Mutating a minibinder against an RSAM target protein of the CGCGG family

The target, an RSAM target protein of the CGCGG family or possibly one domain of it: MTSAHDHADENAEPVADDVHENSWSANLELPEHADDRDLLVEEAITAVERTASGYHVNLVTHEAHGHPSDSLYDELEAAFEDVEYEHVDQCGCGGHVVRVQV

The starting design, an 83-residue minibinder: SLLGVVKIVAEAMGIEDLKDAEYILTNHFADATVKRLLRIYDRLSREGKSEKEIKEAIFKYMAMMPSVIKHNKKEFEEIKANN

Co-folded model of the target and the binder:
């Protein structure tokens, strides 16, 4: 059997960041996020988990999924008990920035 | 190859100090983004592409994340101004 499976997934793998001890931005505005809302949500939750207490992460979402209030806020609240977030910007290109305080 | 990427990212973001550009790239960007930029640079270099061609490819990739680019620069400038 070929190992093509092992090589074909490298650019499609979930973001696997170490815990950030700085404020940072999760890149959820790439074409793969546009095509896969579940991936976007999964990586958003992971990004919050990979943010050290006292810092924030900016969830930068693709416009294809509309305003973050449509579903992302509910997903964040389902995953984290007392999550604090705010919509801080929309790029002229359509991307949204949601800042999550950890 | 990291230095090569840092120089291109600095130009794309209008950052003159390469230490600042390296800090932003390694702290404010997702690790996956940094890895992808390194892979673009290294692959095209191995294919014998010119520095101009490599820069154009990286700019094209960065154009897919305009909100990330804008916000990372803004936050760095805010941190620098406050510290």
């Amino acid at each position: 059997m070929t190992s093509a499976h092992d090589h074909a997934d490298e650019n499609a793998e979930p973001v696997a960041d170490d815990v950030h001890e700085n404020s940072w931005s999760a890149n959820l505005e790439l074409p793969e996020h546009a095509d896969d809302r579940d991936l976007l949500v999964e990586e958003a939750i992971t990004a919050v988990e990979r943010t050290a207490s006292g810092y924030h992460v900016n969830l930068v979402t693709h416009e294809a999924h509309g305003h973050p209030s449509d579903s992302l806020y509910d997903e964040l609240e389902a995953a984290f008990e007392d999550v604090e977030y705010e919509h801080v910007d929309q790029c002229g290109c359509g991307g949204h920035v949601v800042r999550v305080q950890v | 190859s990291l230095l090569g990427v840092v120089k291109i990212v600095a130009e794309a973001m209008g950052i003159e100090d390469l230490k600042d550009a390296e800090y932003i790239l390694t702290n404010h960007f997702a690790d996956a983004t940094v890895k992808r930029l390194l892979r673009i640079y290294d692959r095209l270099s191995r294919e014998g592409k010119s520095e101009k061609e490599i820069k154009e490819a990286i700019f094209k990739y960065m154009a897919m994340m305009p909100s990330v680019i804008k916000h990372n620069k803004k936050e760095f400038e805010e941190i620098k101004a406050n510290n």

The site on the target spans a group of strands, including Trp24 to Asn27, Asn58, Val60 and Cys91, and loops carrying Asp17, Glu29 and Cys93. The binder meets it with helices 2 to 5 and their connecting loops. Each variant below mutates the parent, the best binder so far. All structures and changes in binding are computed, and no measurement has confirmed them.

1. What do Val68→Gly and Lys70→Arg do in helix 5? Prediction: the variant ranks far below the parent, with no reliable bound pose. Val68 rests against target Asn27, Glu29 and Val60, while Lys70 has no steady partner. Glycine removes that packing surface and tends to loosen helices, making it the likelier cause.

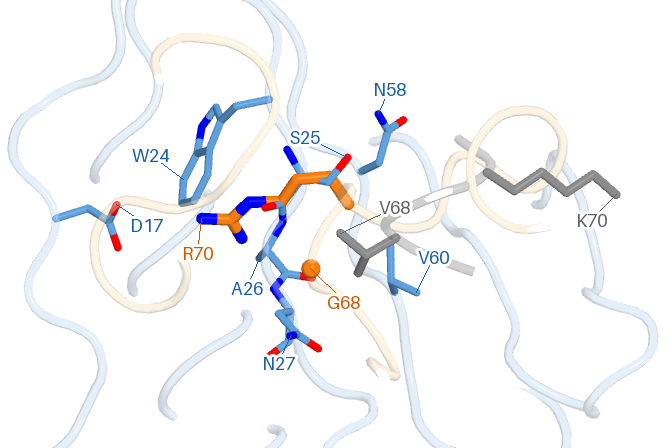
Val68→Gly and Lys70→Arg on the parent's pose near target Asn27 and Val60, with old side chains gray, new ones orange and target residues blue. Only one of the repeated predictions is pictured each time, with dashes for its possible hydrogen bonds; a bond that most other predictions lack is treated as absent in the text.

2. How do the loop mutations Phe29→Arg and Met65→Gln fare? Prediction: they greatly impair binding, and the model cannot place the binder with confidence. Phe29 only grazes target His20 and Ser25, and Met65 lies against target Glu29. Both replacements are polar, so lost hydrophobic packing, at the interface or within the binder, may be responsible.

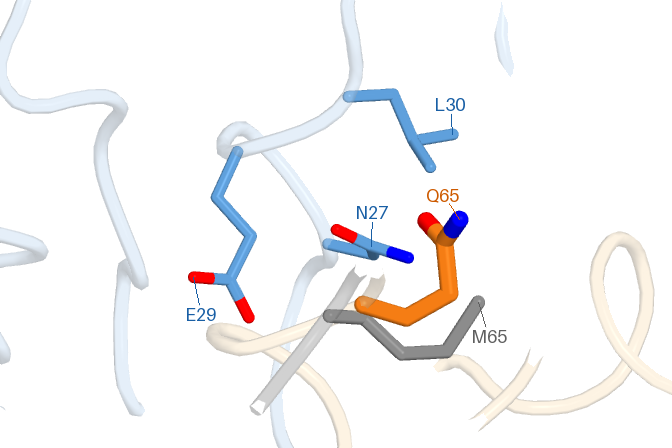
Met65→Gln overlaid on the parent's pose, beside target Asn27, Glu29 and Leu30.

3. What about Asn27→Trp in helix 2 with Asp31→Asn in helix 3? Prediction: this pair ranks much lower, and its docking is uncertain. In the parent, binder Asn27 touches target Asn22, and Asp31 sits near the like charge of target Asp17. Removing that charge should ease repulsion, but any benefit is hidden, perhaps because tryptophan is too bulky.

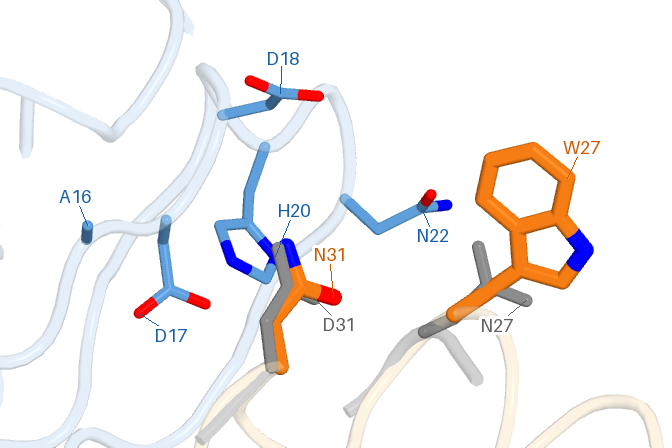
Asp31→Asn and Asn27→Trp on the parent's pose, with target Asp17, His20 and Asn22.

4. What follows from Asp31→Leu and Arg39→Val, both in helix 3? Prediction: binding is strongly impaired, and no convincing complex forms. Asp31 again loses its charge near target Asp17, while Arg39 had only brushed target Asn11. Leucine may be a poor match for the polar loop, and valine is a weaker helix former than arginine.

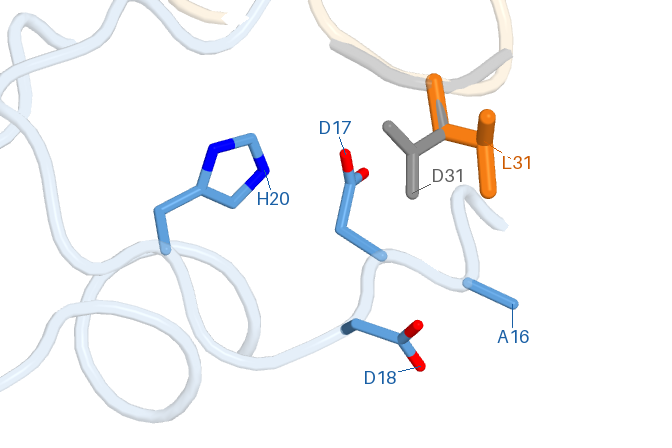
Asp31→Leu superimposed on the parent's pose, near target Asp17, Asp18 and His20.

5. How does the binder respond to His28→Phe in helix 2 and Met64→Glu in helix 4? Prediction: the variant ranks higher and becomes the parent. Phe28 gives up histidine's hydrogen bond to the backbone of target Ser23 but keeps the backbone-to-backbone bond with target Ser25. Glu64 still touches target Pro31, though no longer Leu30, and binder Asn27 gains a backbone hydrogen bond to target Asn22. The binder may sit better along this edge, but neither mutation can be credited alone.

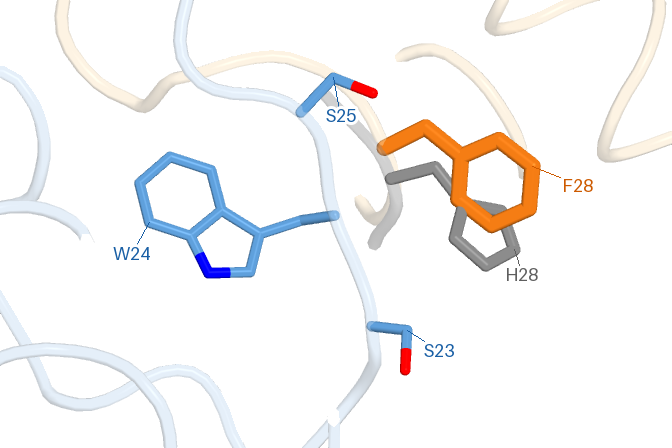
His28→Phe beside target Ser23, Trp24 and Ser25.

6. What happens with Ala30→Pro and Asp31→Ser, at the start of helix 3, plus Met65→Phe? Prediction: the variant falls far behind, lacking a dependable pose. In this parent, Ala30 contacts target Val15 and Trp24, Asp31 hydrogen-bonds to target His20 and the backbone of Val15 and Asp17, and Met65 touches target Glu29. These contacts do not reveal what causes the drop.

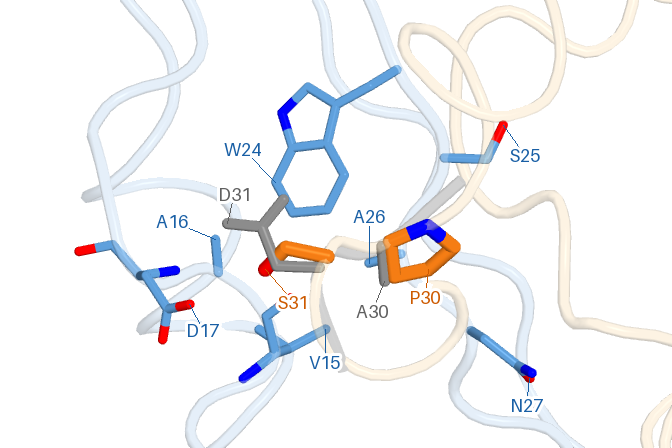
Asp31→Ser and Ala30→Pro on the parent's pose, with target Val15, Asp17 and Trp24.

7. And Ala30→Pro and Asp31→Ser with Lys73→Leu in helix 5? Prediction: this combination improves binding and is carried forward. Pro30 lies on target Trp24 and Ser25. Ser31 sheds the like-charge pairing with target Asp17 and hydrogen-bonds to it, as well as to the backbone of target Asp18. Binder Ala32 gains contacts with target Val15 and Asp17, although Arg36 loses a salt bridge to target Glu32. A small, neutral hydrogen-bond donor plausibly suits this acidic loop. Position 73 has no steady target contact before or after, yet an indirect role remains possible, since the same pair fares badly in variant 6.

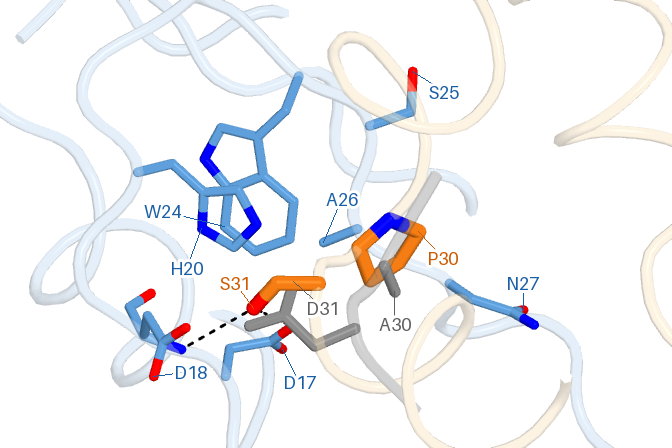
Asp31→Ser and Ala30→Pro among target Asp17, Asp18, His20, Trp24 and Ser25.

8. What is the effect of Arg39→Phe in helix 3 and Pro66→Ile in helix 5? Prediction: a much lower rank, with the binder's position unresolved. Arg39 forms a salt bridge with target Glu13 and bonds to its backbone, which a phenylalanine side chain cannot do. Pro66 sits against target Glu29 and Cys93, and its rigid ring may also shape the start of its helix.

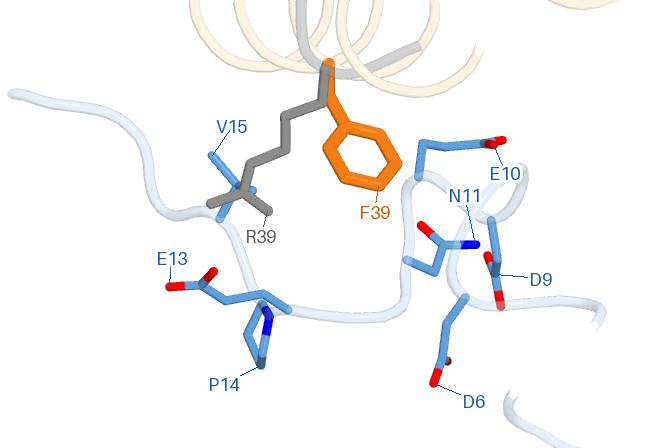
Arg39→Phe overlaid on the parent's pose, near target Glu10, Asn11 and Glu13.

9. How do the neighboring mutations Met65→Arg and Pro66→His perform? Prediction: they impair binding severely, leaving no trustworthy pose. Met65 now makes only glancing contact with target Asn27 and Glu29. Arginine could in principle pair with that glutamate, but any gain may be outweighed by losing Pro66 and its fit against target Cys93.

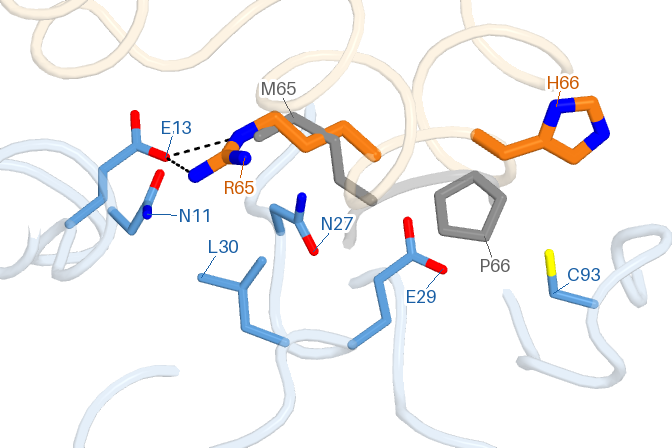
Met65→Arg and Pro66→His with target Asn27, Glu29, Leu30 and Cys93.

10. What comes of Ala32→Arg and Arg36→Ile in helix 3? Prediction: the variant ranks well below the parent and cannot be docked confidently. Ala32 nestles against target Val15 and Asp17, bonding to the latter through its backbone, while Arg36 leans on target Glu10 and Val15. Arginine may be too large for position 32, and isoleucine removes a positive charge near an acidic surface.

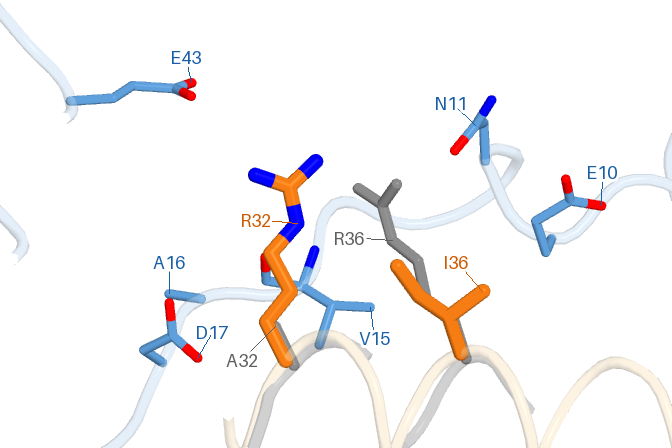
Ala32→Arg and Arg36→Ile on the parent's pose, beside target Glu10, Val15 and Asp17.

11. Where do Ser45→Lys in helix 3 and Met65→Phe in the loop lead? Prediction: binding improves greatly, and this variant becomes the parent. Where methionine barely reached the target, Phe65 packs against its Asn27, Glu29 and Leu30. Binder Pro30 gains contact with target Ala26, and Ser67 with target Gly95. Position 45 has no steady partner either way, so the broad aromatic ring is the more visible explanation. However, Phe65 also appears in the low-ranking variant 6, which lacks only Lys45 and Leu73. The contacts do not explain that difference.

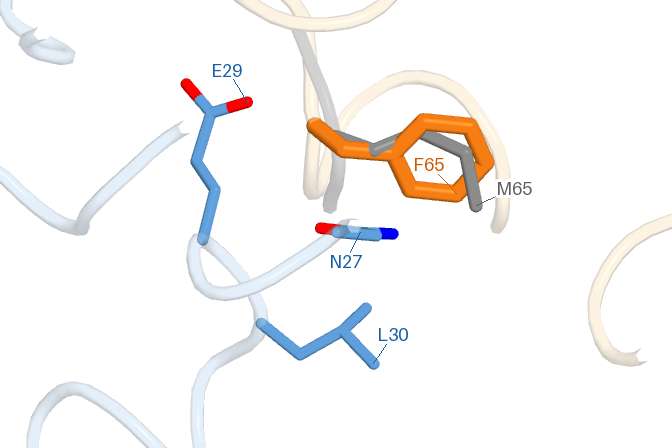
Met65→Phe next to target Asn27, Glu29 and Leu30.

12. What do Arg43→Gln in helix 3 and Pro66→Gln and Ser67→Lys in helix 5 bring? Prediction: a steep fall in rank, with no credible pose. Arg43 has no lasting target contact, but Pro66 touches target Cys93, and Ser67 hydrogen-bonds to target Glu29 and the backbone of Gly95 while resting on Cys91. A long lysine is unlikely to reproduce serine's close fit, and the proline is lost too.

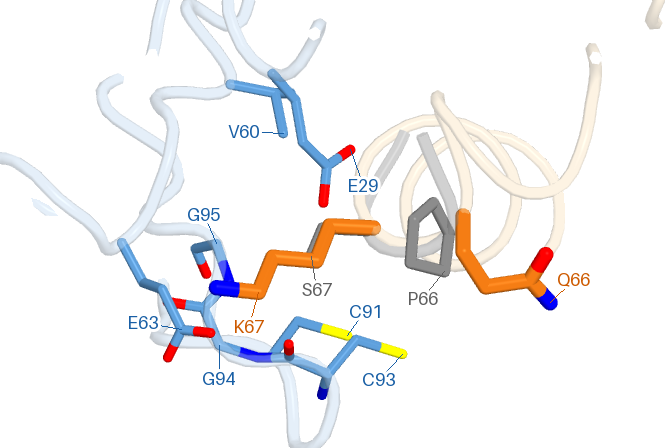
Ser67→Lys and Pro66→Gln superimposed on the parent's pose, with target Glu29, Cys91, Cys93 and Gly95.

13. How does Lys35→Ile in helix 3 fare alongside Phe65→Tyr? Prediction: binding is heavily impaired, and the arrangement of the complex is in doubt. Lys35 lies on target Val15, bonds to the backbone of Ala16 and forms a salt bridge with Asp18. Isoleucine cannot supply those polar interactions. Tyrosine keeps the ring that meets target Asn27, Glu29 and Leu30, and the effect of its added hydroxyl cannot be separated out.

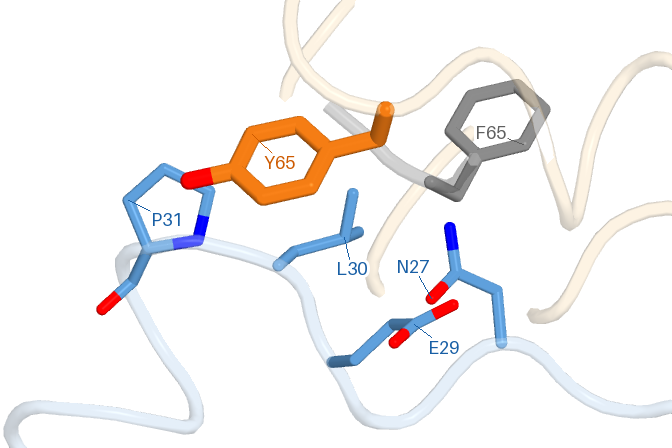
Phe65→Tyr with target Asn27, Glu29, Leu30 and Pro31.

14. What changes with His71→Gln and Lys74→Tyr in helix 5? Prediction: the variant ranks far lower. Gln71 still touches target Asn58 and Val97 but lacks histidine's hydrogen bond to Asn58. Tyr74 finds no steady partner, where lysine had a salt bridge with target Asp89. Binder Pro66 also loses contact with target Cys93, and Ser67 its packing on target Cys91 and Gly95, suggesting that these polar links help seat the whole helix.

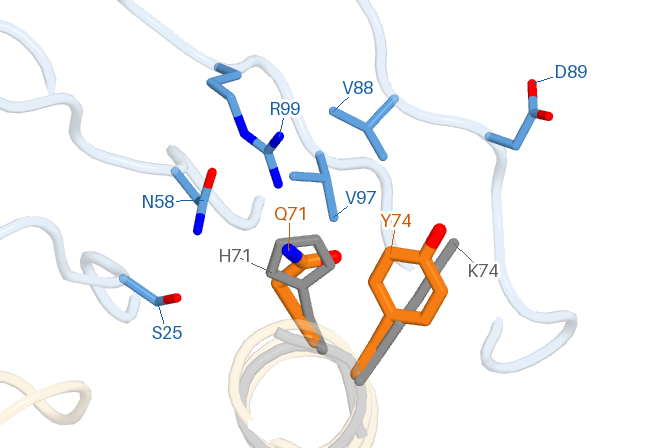
His71→Gln and Lys74→Tyr near target Asn58, Asp89 and Val97.

15. What about Val68→Gln and Glu75→Tyr in the same helix? Prediction: the rank is about unchanged, so the parent stays. Gln68 preserves valine's contacts with target Asn27, Val60 and Glu29 and adds a hydrogen bond to the backbone of target Ser25. Tyr75 keeps a hydrogen bond to target His56 but trades the one to Asn58 for packing. Binder His71 also reaches target Ser25 and Val60. Both positions may be tolerant, or a gain at one may cancel a loss at the other.

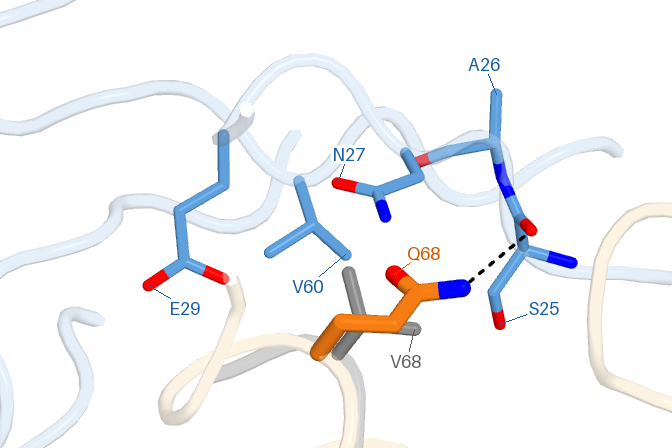
Val68→Gln among target Ser25, Asn27, Glu29 and Val60.

16. What results from Arg36→Ser in helix 3 with Pro66→Gln in helix 5? Prediction: binding is sharply impaired, with no settled pose. Arg36 only skims target Glu10 and Asn11 in this parent, whereas Pro66 rests on target Cys93. Suspicion falls on the proline, since every variant replacing it does poorly, though none changes it alone.

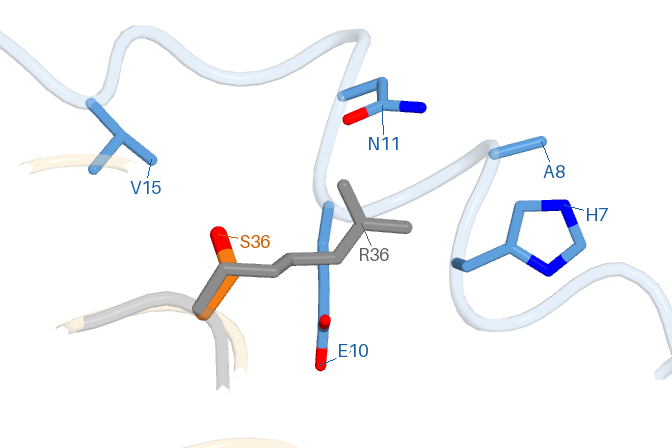
Arg36→Ser on the parent's pose, near target Glu10, Asn11 and Val15.

17. How do Ser31→His in helix 3 and Phe65→Asn in the loop turn out? Prediction: the variant ranks much lower, and no reliable complex emerges. Ser31 hydrogen-bonds to target Asp17, Asp18 and His20, in a spot that histidine may crowd. Asparagine, small and polar, probably cannot replace the ring of Phe65 against target Asn27, Glu29 and Leu30.

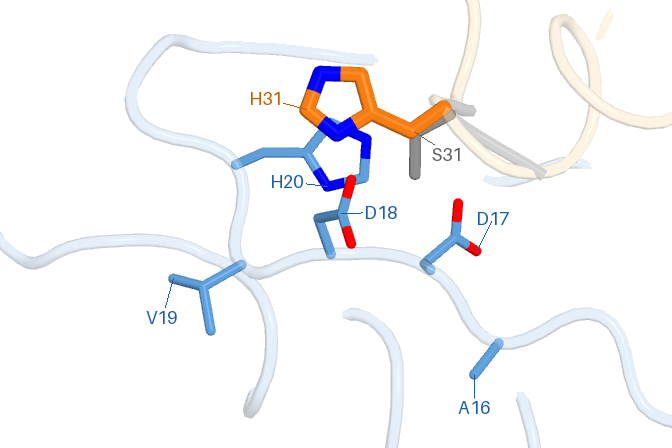
Ser31→His overlaid on the parent's pose, beside target Asp17, Asp18 and His20.

The best design overall is variant 11, which ranks far above the start and has a confidently predicted interface. It carries His28→Phe, Ala30→Pro, Asp31→Ser, Ser45→Lys, Met64→Glu, Met65→Phe and Lys73→Leu.

Its sequence: SLLGVVKIVAEAMGIEDLKDAEYILTNFFPSATVKRLLRIYDRLKREGKSEKEIKEAIFKYMAEFPSVIKHNLKEFEEIKANN

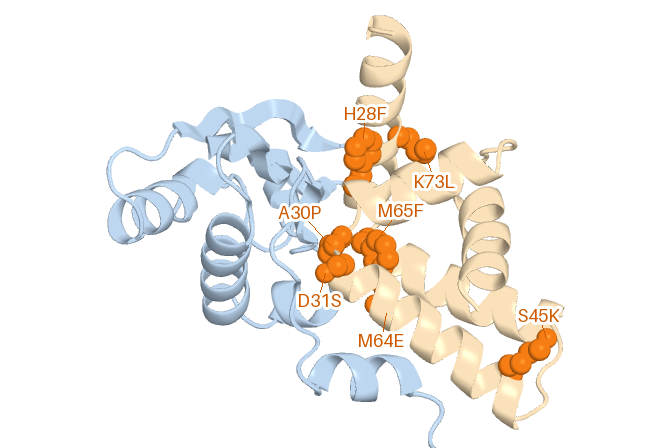
The whole final complex, with the target pale blue, the binder pale orange and side chains that differ from the start as orange spheres.

So what does this target want? Since every variant combines mutations, preferences at single positions are inferences. Along the target's Val15 to Ala26 stretch, the predictions favor a backbone hydrogen bond from binder position 28 to target Ser25, proline at 30 against target Trp24, and small residues at 31 and 32, with serine bonding to target Asp17. Lysine at 35 suits target Asp18.

Around target Glu29 and Cys93, they favor phenylalanine at binder position 65, at least with Lys45 and Leu73 present, followed by proline at 66 and serine at 67. Position 68 appears to need a side chain that reaches target Asn27 and Val60, as valine and glutamine both do. Further along helix 5, the favored residues are polar: binder His71 for target Asn58, Asn72 for target Ser25, Lys74 for target Asp89, and a hydrogen-bonding side chain at 75 for target His56.

The predictions argue against bulky residues at 31 and 32, polar replacements at 65, losing Pro66, glycine at 68, and giving up the positive charges that face this acidic target.